Client: The target is a HigB family toxin of a type II toxin-antitoxin system, from Cyanophyceae.
Target sequence: MRIIKKSRIKEYWEKYPDAEASLITWTKFIENQTWNSPTELSASSIFRPDPVKNLVVFNIGGNKYRLITYIDYTNQIIFIRDFLTHAEYEKNKWKNDAWFNS
Starting design, a nanobody: EVQLVESGGGLVQPGGSLRLSCVGSGRTESIYFRGWYRQAPGQEPEFLARIFSNGNIRYADSVKGRFTISRDLAKSTVYLQMDYLKPEDTAVYYCNAFDLRTEEEAWGQGTQVTVSS

The two are predicted to dock like this:
């Protein structure tokens, strides 16, 4: 899949250095993926992708972080939307993303 | 950079129809999607409809069956046909676009739609 706003990944590990190895691994993993549906994505055990309405949430650094994305399965594109600590993720403010209900 | 201009807003009676237009100019060949949002005073923006470059369309549940998005590629124009309008549809209507080249959203300045008897 093509990653849109891929430069944000480096910004995230600069803020959270302990996420660097996991974010680099996630990036390489995604670039080799060809998921065609949410069903195929949900069958993946690595990074535990979780579809929530129109967004997909990945675990980064084990359970420490959440990477918020939007996936277009037809065009094989993944958009970087946000990167959160587990605590920030549980506050649900990320659901205010304009792409969450669209 | 793409630039968007909405038109076609106005005053309409309940049960009436209105067609909004969104003309795009500039570099439009890398646009991923074009869409429509609305915002009533004191409310958050609400997604209405989106048309992707491949022709796929999405609608918000709140307007499905009443609103129709379409496009004219030769004119770089996207339309929103709004039927069976209700007072609750009163808002400023915005078109937007996402450009894959710049990785940025572009927004129009909005057009007022007022549904009132």
């Amino acid at each position: 899949m093509r990653i849109i706003k891929k430069s944000r990944i480096k910004e995230y590990w600069e803020k959270y250095p302990d996420a660097e190895a996991s974010l680099i691994t996630w990036t390489k993993f995604i670039e080799n993926q060809t998921w065609n549906s949410p069903t195929e994505l949900s069958a993946s055990s690595i990074f535990r992708p979780d579809p929530v309405k129109n967004l997909v949430v990945f675990n980064i650094g084990g359970n420490k972080y959440r990477l918020i994305t939007y996936i277009d399965y037809t065009n094989q594109i993944i958009f970087i939307r946000d990167f959160l600590t587990h605590a920030e993720y549980e506050k649900n403010k990320w659901k205010n993303d304009a792409w969450f209900n669209s | 950079e793409v630039q968007l201009v909405e038109s076609g807003g106005g005053l309409v009676q309940p049960g009436g129809s209105l067609r909004l237009s969104c003309v795009g100019s500039g570099r439009t060949e890398s646009i991923y999607f074009r869409g429509w949002y609305r915002q009533a005073p004191g409310q958050e923006p609400e997604f209405l409809a989106r048309i992707f470059s491949n022709g796929n369309i999405r609608y918000a549940d709140s307007v499905k069956g009443r609103f129709t998005i379409s496009r004219d590629l030769a004119k770089s124009t996207v339309y929103l046909q709004m039927d069976y309008l209700k007072p609750e549809d009163t808002a400023v209507y915005y078109c937007n676009a996402f450009d894959l080249r710049t990785e940025e959203e572009a927004w129009g300045q909005g057009t007022q739609v007022t549904v009132s008897s």
Residues are numbered sequentially along each chain as shown. Every structure and every effect on binding discussed here is computed, and none has been measured.

Client: The first design carries N56S/E103Q. What do those positions do beforehand, and what follows?

Consultant: N56, in CDR2, has no steady contact with the target. E103, in CDR3, packs against target I4 and K5, and its side chain hydrogen-bonds to the backbone of K5. The double mutant is predicted to bind worse, so the starting design remains the working design. The model gives no reliable placement for the variant, so its new contacts can't be read. A likely factor is charge: glutamine is close to glutamate in size but neutral, which suits a lysine less well. The pair is not separated, though.

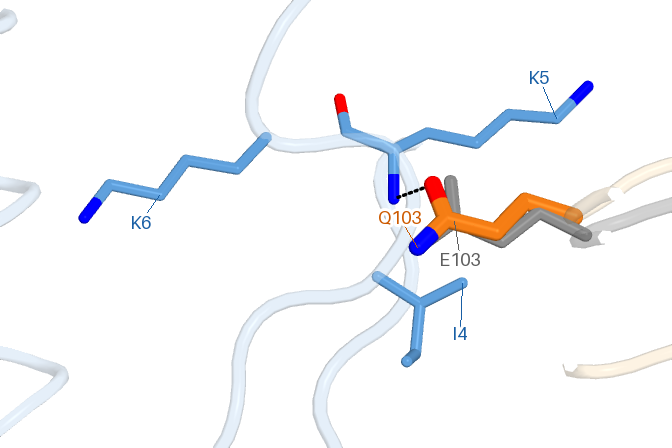
Close-up of E103Q near target I4, K5 and K6, with the old side chain in gray, the new one in orange and the target's residues in blue. Throughout, dashed lines are the polar contacts of just the one model drawn; the discussion ignores those that don't recur across predictions.

Client: Next is R58N/F98W.

Consultant: R58, in CDR2, hydrogen-bonds to target Y70 and to the backbone of S102, and also packs on S102. F98, in CDR3, sits among target I4, F79 and W99. This design scores below the working design, which stays as it was. Again the variant's pose is too uncertain to interpret. Asparagine is shorter than arginine and uncharged, so it may not reach the same partners; tryptophan is bulkier than phenylalanine and may not fit the same space. Either change could be responsible.

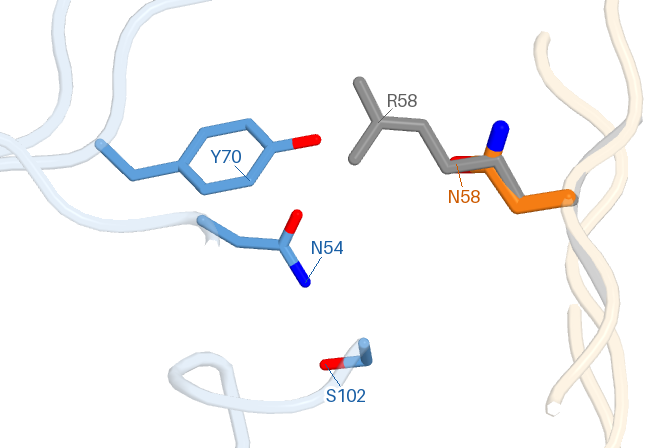
Close-up of R58N, laid onto the earlier design's pose, with target N54, Y70 and S102.

Client: Then F33M/E103M, a methionine at each position.

Consultant: F33, in CDR1, packs on target W99, while E103 holds its place beside I4 and K5. The pair is predicted to impair binding, and the working design is unchanged. No dependable contacts emerge for either methionine. At 103, the mutation trades a negative charge for a greasy side chain next to a lysine, a plausible cost, but the change at 33 is made at the same time.

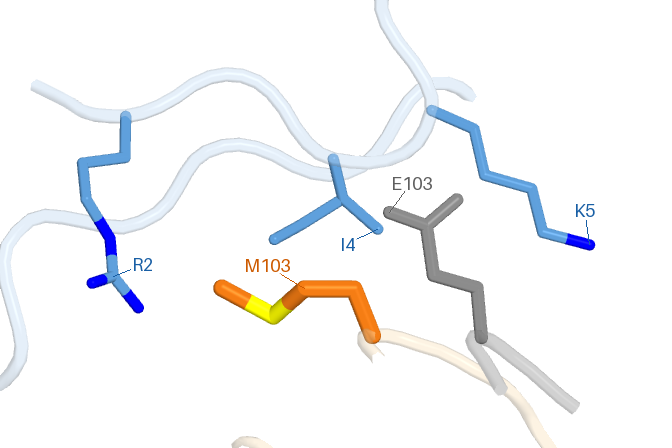
Close-up of E103M with target R2, I4 and K5.

Client: What about R50Y/E103S?

Consultant: R50, in CDR2, hydrogen-bonds to target S102, and E103 makes its usual contacts with I4 and K5. Affinity is expected to be reduced, so this design is set aside too. Its pose is not trustworthy enough to show what replaces those contacts. Serine is short and neutral, so it probably cannot stand in for glutamate near K5, though the loss of R50 may matter as much.

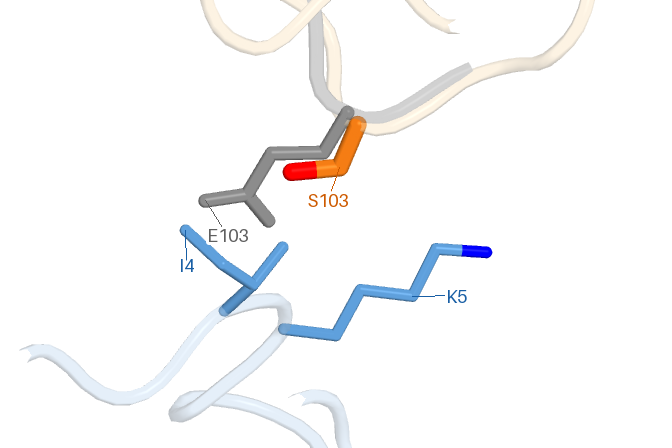
Close-up of E103S, laid onto the earlier design's pose, with target I4 and K5.

Client: Now two CDR2 mutations together, N54D/N56G.

Consultant: Neither asparagine has a steady contact with the target. The design scores level with the working design, which is kept. The new aspartate and glycine make no steady contact either. That fits the result: side chains that do not engage the target have little to lose.

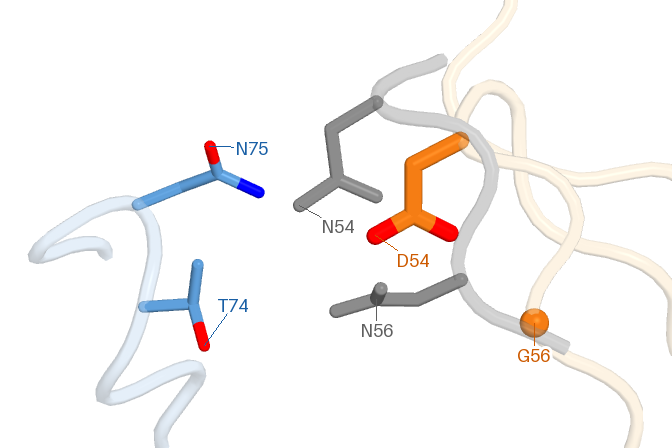
Close-up of N54D and N56G with target T74 and N75.

Client: And F52V/N54G?

Consultant: F52, also in CDR2, only grazes target Y70, and N54 touches nothing steadily. Predicted binding is essentially unchanged, and the working design stays. V52 makes only slight contact with D72 and N75, and G54 makes none. One weak contact gives way to others just as weak, which probably explains the flat result.

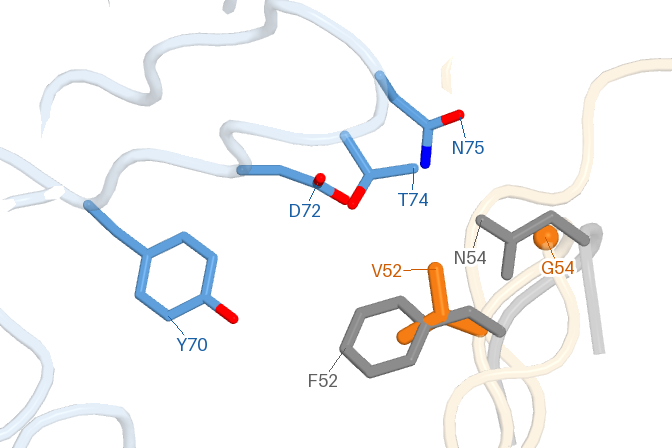
Close-up of F52V and N54G with target Y70, D72, T74 and N75.

Client: R58F/E103Q comes next.

Consultant: Here R58 still bonds to Y70 and the S102 backbone, and E103 to the K5 backbone. The design is predicted to bind worse and is not carried forward. The model does not settle on a pose for it. Both mutations remove a charge, and phenylalanine also gives up arginine's hydrogen-bonding ability; that is the likeliest reading, without showing which matters more.

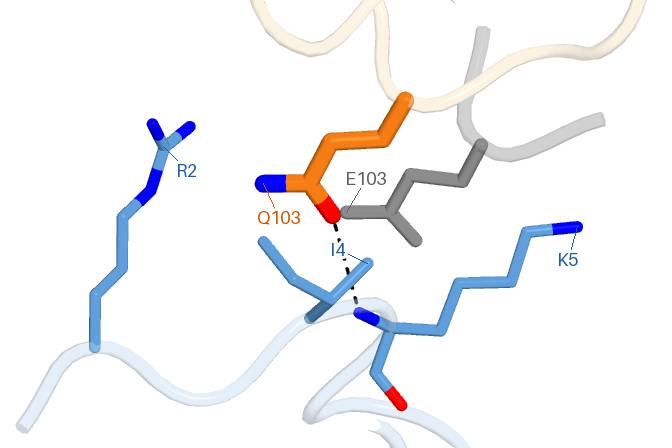
Close-up of E103Q with target R2, I4 and K5.

Client: The next design is F33A/E105W.

Consultant: F33 packs on target W99. E105, in CDR3, makes only slight contact with that same tryptophan. The pair is predicted to improve binding and becomes the working design. A33 no longer touches the target steadily, while W105 now packs on W99. An aromatic side chain suits a tryptophan better than a charged one does, so position 105 may be taking over the role of F33. The gain comes despite losses: R50 and R58 give up their bonds to S102, and F98 its packing on F79.

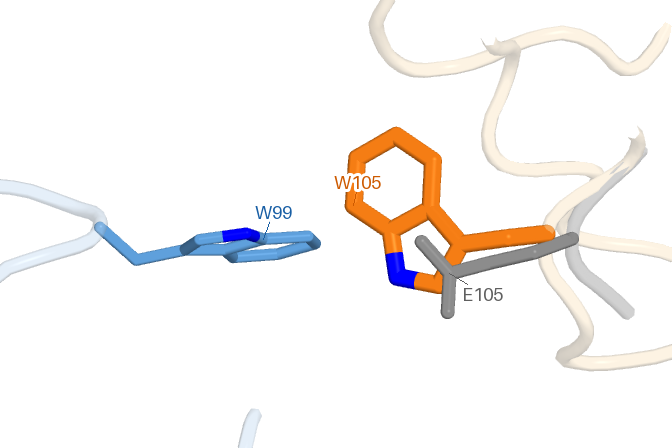
Close-up of E105W, the old binder laid onto the new pose, with target W99.

Client: On that new working design, what does F52L/R58H do?

Consultant: In this pose F52 packs on target F100, and R58 packs on F100 and hydrogen-bonds to its backbone. The double mutant scores below the working design, which is retained. L52 now merely brushes Y70. H58 finds new partners, packing on W99 and S102 and bonding to the backbone of N101. Both side chains leave F100, and the replacement contacts apparently do not make up for it.

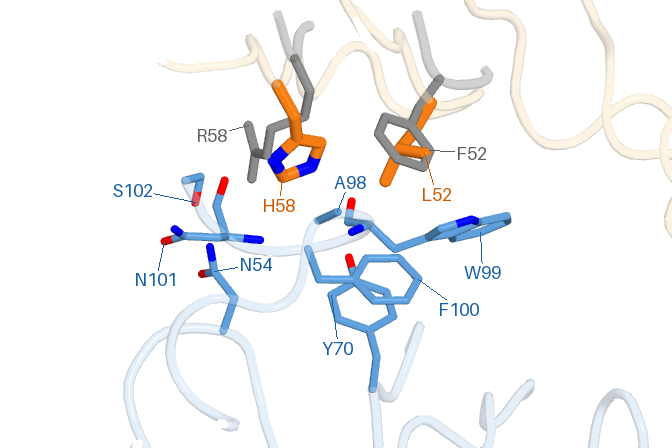
Close-up of R58H and F52L with target N54, Y70, A98, W99, F100, N101 and S102.

Client: And R58L/F98L?

Consultant: R58 has its two contacts with F100, and F98 packs on I4 and W99. Here the predicted loss is large, and the working design stands. No confident structure is available for the variant. Leucine keeps some greasy bulk but has neither arginine's charge nor phenylalanine's aromatic ring, so both positions may suffer.

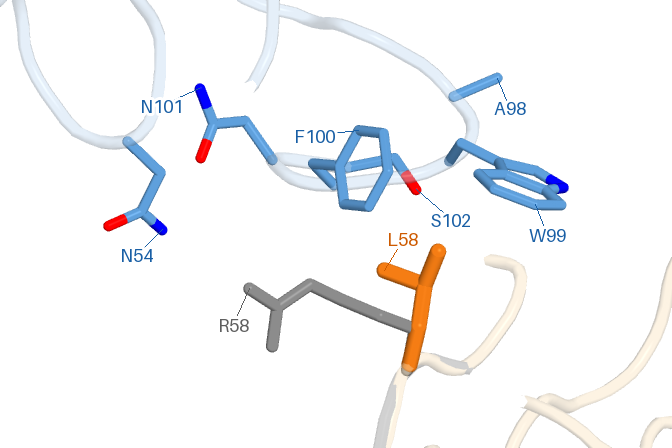
Close-up of R58L, laid onto the earlier design's pose, with target N54, A98, W99, F100, N101 and S102.

Client: Y32S/R58Y?

Consultant: Y32, in CDR1, hydrogen-bonds to target D72 and packs on D72, I77 and F79; R58 is at F100. This design is predicted to bind far worse and is dropped. Its contacts cannot be read with any confidence. Serine can still hydrogen-bond but lacks the tyrosine's ring, so packing at 32 is probably lost. The arginine is replaced too, so the blame may be shared.

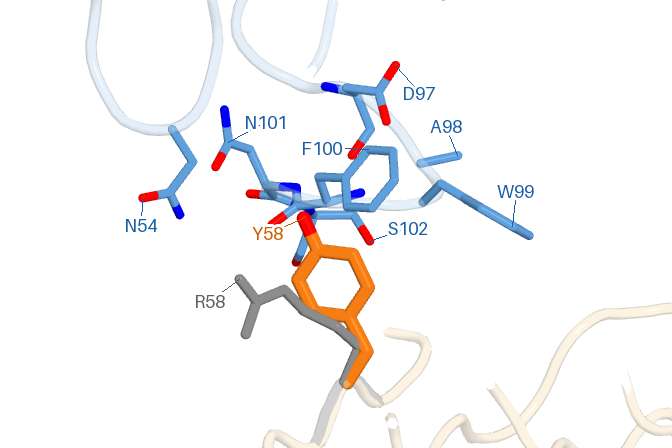
Close-up of R58Y, laid onto the earlier design's pose, with target N54, D97, A98, W99, F100, N101 and S102.

Client: Y32T/F52V is the next pair.

Consultant: Y32 makes the same contacts with D72, I77 and F79, and F52 packs on F100. Again the design falls far below the working design, which does not change. The predicted pose is unreliable. Threonine, like serine, keeps a hydroxyl but not the ring, and valine is smaller than phenylalanine, so lost aromatic surface is a reasonable suspicion at both places.

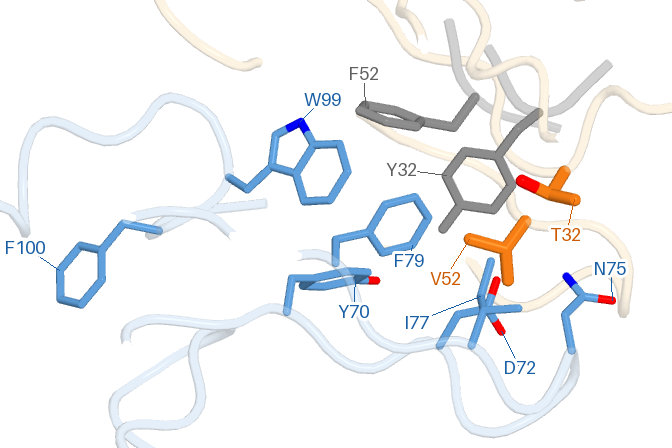
Close-up of Y32T and F52V with target Y70, D72, N75, I77, F79, W99 and F100.

Client: How does R50V/E103W fare?

Consultant: R50 now packs on target W99. E103 packs on R2 and I4, forms a salt bridge with R2 and hydrogen-bonds to the backbone of K5. Affinity is expected to drop sharply, and the working design remains. The model offers no firm placement for V50 or W103. Tryptophan cannot form a salt bridge, so the negative charge facing R2 is gone; the smaller, neutral valine may add to the damage.

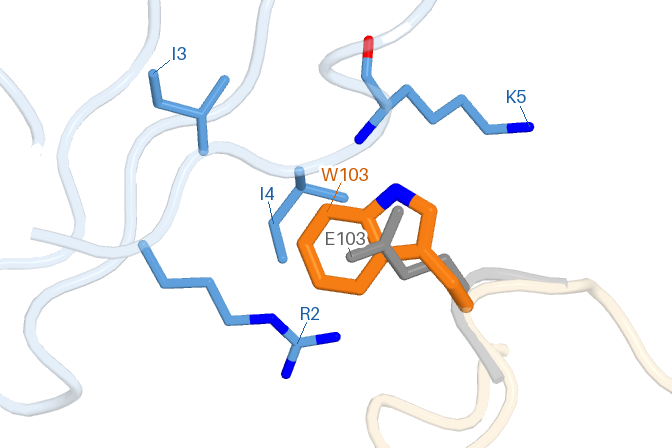
Close-up of E103W, laid onto the earlier design's pose, with target R2, I3, I4 and K5.

Client: Y32S/R58V?

Consultant: The old contacts are those of Y32 with D72, I77 and F79, and of R58 with F100. A large predicted loss results, so nothing is carried forward. Once more there is no trustworthy pose. Both replacements are smaller, and valine has no polar group in its side chain, so packing and hydrogen bonds are probably both reduced.

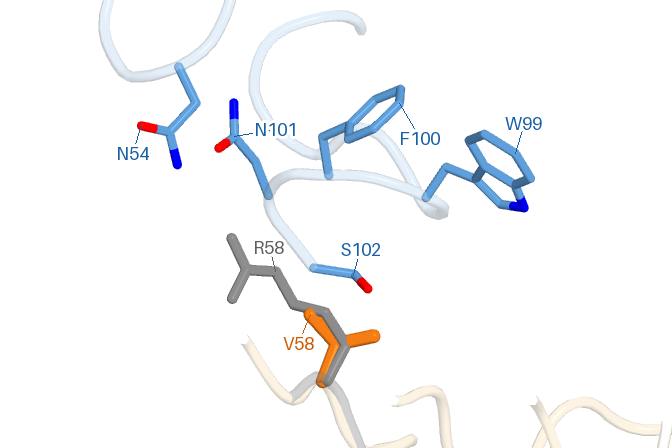
Close-up of R58V, laid onto the earlier design's pose, with target N54, W99, F100, N101 and S102.

Client: Y32R/R50Q puts a positive charge at 32 and removes one at 50.

Consultant: Y32 bonds to D72 and packs on its neighbors, while R50 packs on W99. The pair is predicted to bind much worse, leaving the working design in place. The new contacts remain unresolved. Arginine might be expected to suit the negative D72, but it brings no aromatic ring for I77 and F79. That may be the cost, though R50Q is not tested separately.

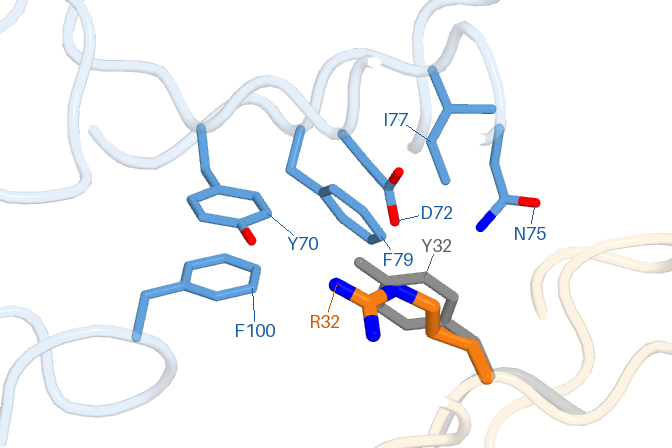
Close-up of Y32R, laid onto the earlier design's pose, with target Y70, D72, N75, I77, F79 and F100.

Client: In CDR3, F98Y/L100F?

Consultant: F98 packs on I4 and W99. L100 packs on I4 and I77, and its backbone hydrogen-bonds to R2. The design scores about even with the working design, which is kept. The pose shifts: Y98 packs on F79, R81 and W99 and hydrogen-bonds to R81, while F100 packs on F79. R50 regains its bond to S102, but E103 loses both its salt bridge with R2 and its bond to the K5 backbone. Gains and losses seem to offset each other.

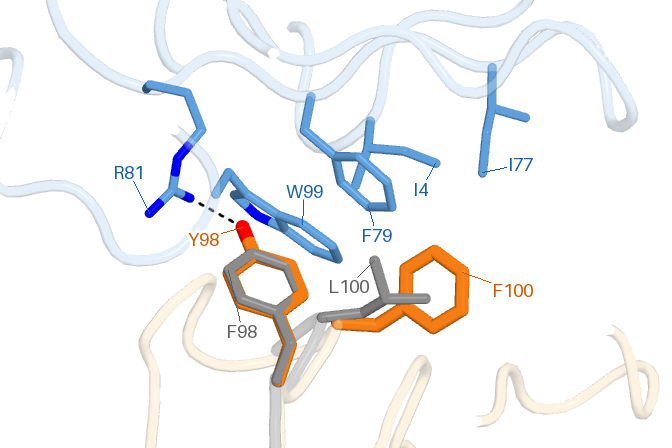
Close-up of F98Y and L100F, the old binder laid onto the new pose, with target I4, I77, F79, R81 and W99.

Client: Next, R101L/W105F.

Consultant: R101, in CDR3, makes only slight contact with R2, and W105 packs on W99. This design is predicted to bind far better and becomes the working design. L101 lightly touches K5, and F105 packs on both A98 and W99. The pose shifts as well: Y32 now packs on W99, and Y37, a framework residue, packs on A98 and hydrogen-bonds to its backbone. The smaller phenylalanine may let the binder sit closer to this loop, and removing a positive charge near R2 and K5 may also help. The two effects are not separated.

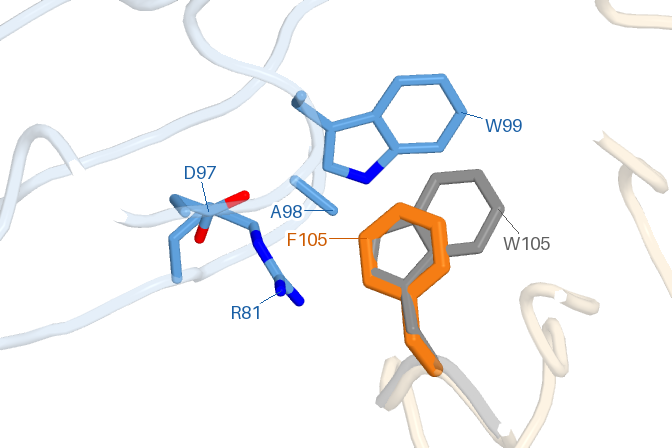
Close-up of W105F, the old binder laid onto the new pose, with target R81, D97, A98 and W99.

Client: From there, R50Y/F105W?

Consultant: R50 packs on W99 and hydrogen-bonds to S102; F105 packs on A98 and W99. The predicted loss is large, and the working design is unchanged. Y50 packs on A98 and W99, and W105 on W99 alone. With another shift in pose, Y37 loses its contacts with A98, and F47 trades S102 for A98. Two bulky aromatics probably crowd the loop, though neither change is isolated.

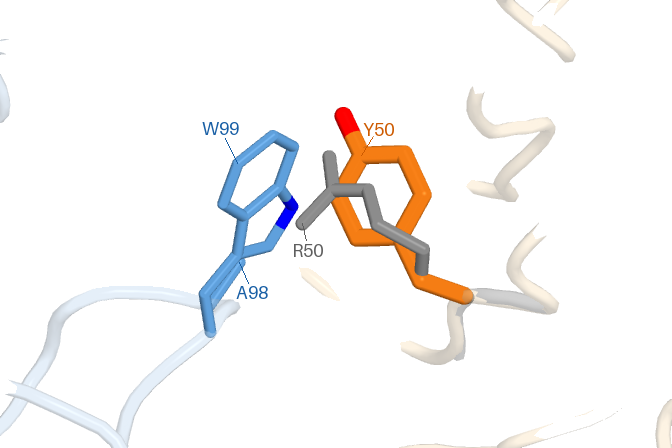
Close-up of R50Y, the old binder laid onto the new pose, with target A98 and W99.

Client: And L100G/T102E?

Consultant: L100 packs on I4 and F79, and the backbone of T102 hydrogen-bonds to R8. The pair scores above the working design and replaces it. G100 barely meets I4 and F79, but E102 forms a salt bridge with K5 while its backbone keeps the bond to R8. The new pairing of opposite charges plausibly outweighs the lost leucine packing.

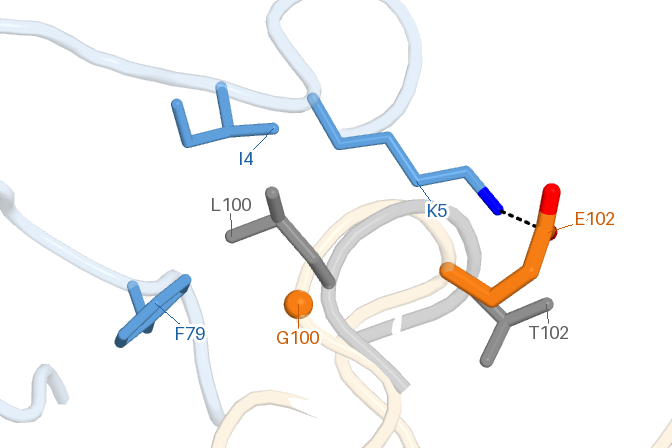
Close-up of T102E and L100G with target I4, K5 and F79.

Client: Which design stands at the end, and how does it compare with the start?

Consultant: The last working design is the overall best, and is predicted to bind far better than the start. It carries F33A, L100G, R101L, T102E and E105F.
Final design: EVQLVESGGGLVQPGGSLRLSCVGSGRTESIYARGWYRQAPGQEPEFLARIFSNGNIRYADSVKGRFTISRDLAKSTVYLQMDYLKPEDTAVYYCNAFDGLEEEFAWGQGTQVTVSS

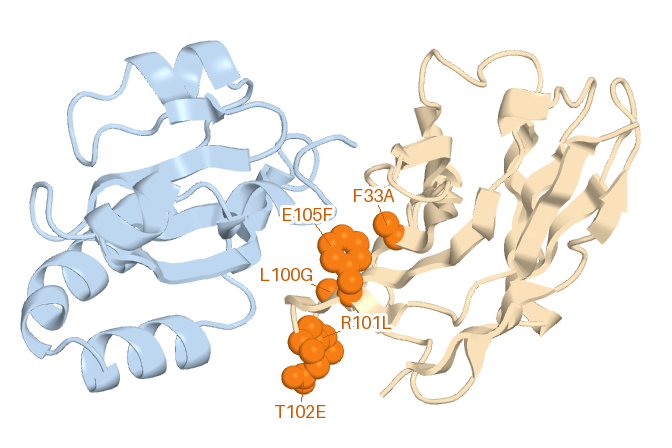
The whole final complex, with the target in pale blue, the binder in pale orange and the side chains that differ from the start as orange spheres.

Client: What does this target want from a binder?

Consultant: The predictions favor aromatic side chains against the loop around target A98 and W99, and negative charge facing K5 and R8.

At 105, phenylalanine looks best: tryptophan appears in a gain over glutamate, but phenylalanine appears in a further large gain, and going back to tryptophan accompanies a large loss. Y32 is best kept, since serine, threonine and arginine all coincide with large losses, always alongside another mutation. F98 should stay aromatic, with tyrosine tolerated; tryptophan and leucine both appear in losing pairs.

E103 is worth keeping, as every replacement tried comes with a loss, though never alone. In the final model it bonds to the backbones of K5 and I80, while E102 and E104 pair with K5 and R8. R50 is also best kept, packing on W99 and bonding to S102. Every change at R58 accompanies a loss, but R58 is not a main contact in the final model, so its role is less clear.

Positions 54 and 56 have little influence. F52 tolerates valine in one pairing, but it packs on W99 in the final model, so keeping it is the cautious choice. The main things to avoid are neutral or greasy side chains at 103, small ones at 32, and excess bulk at 105.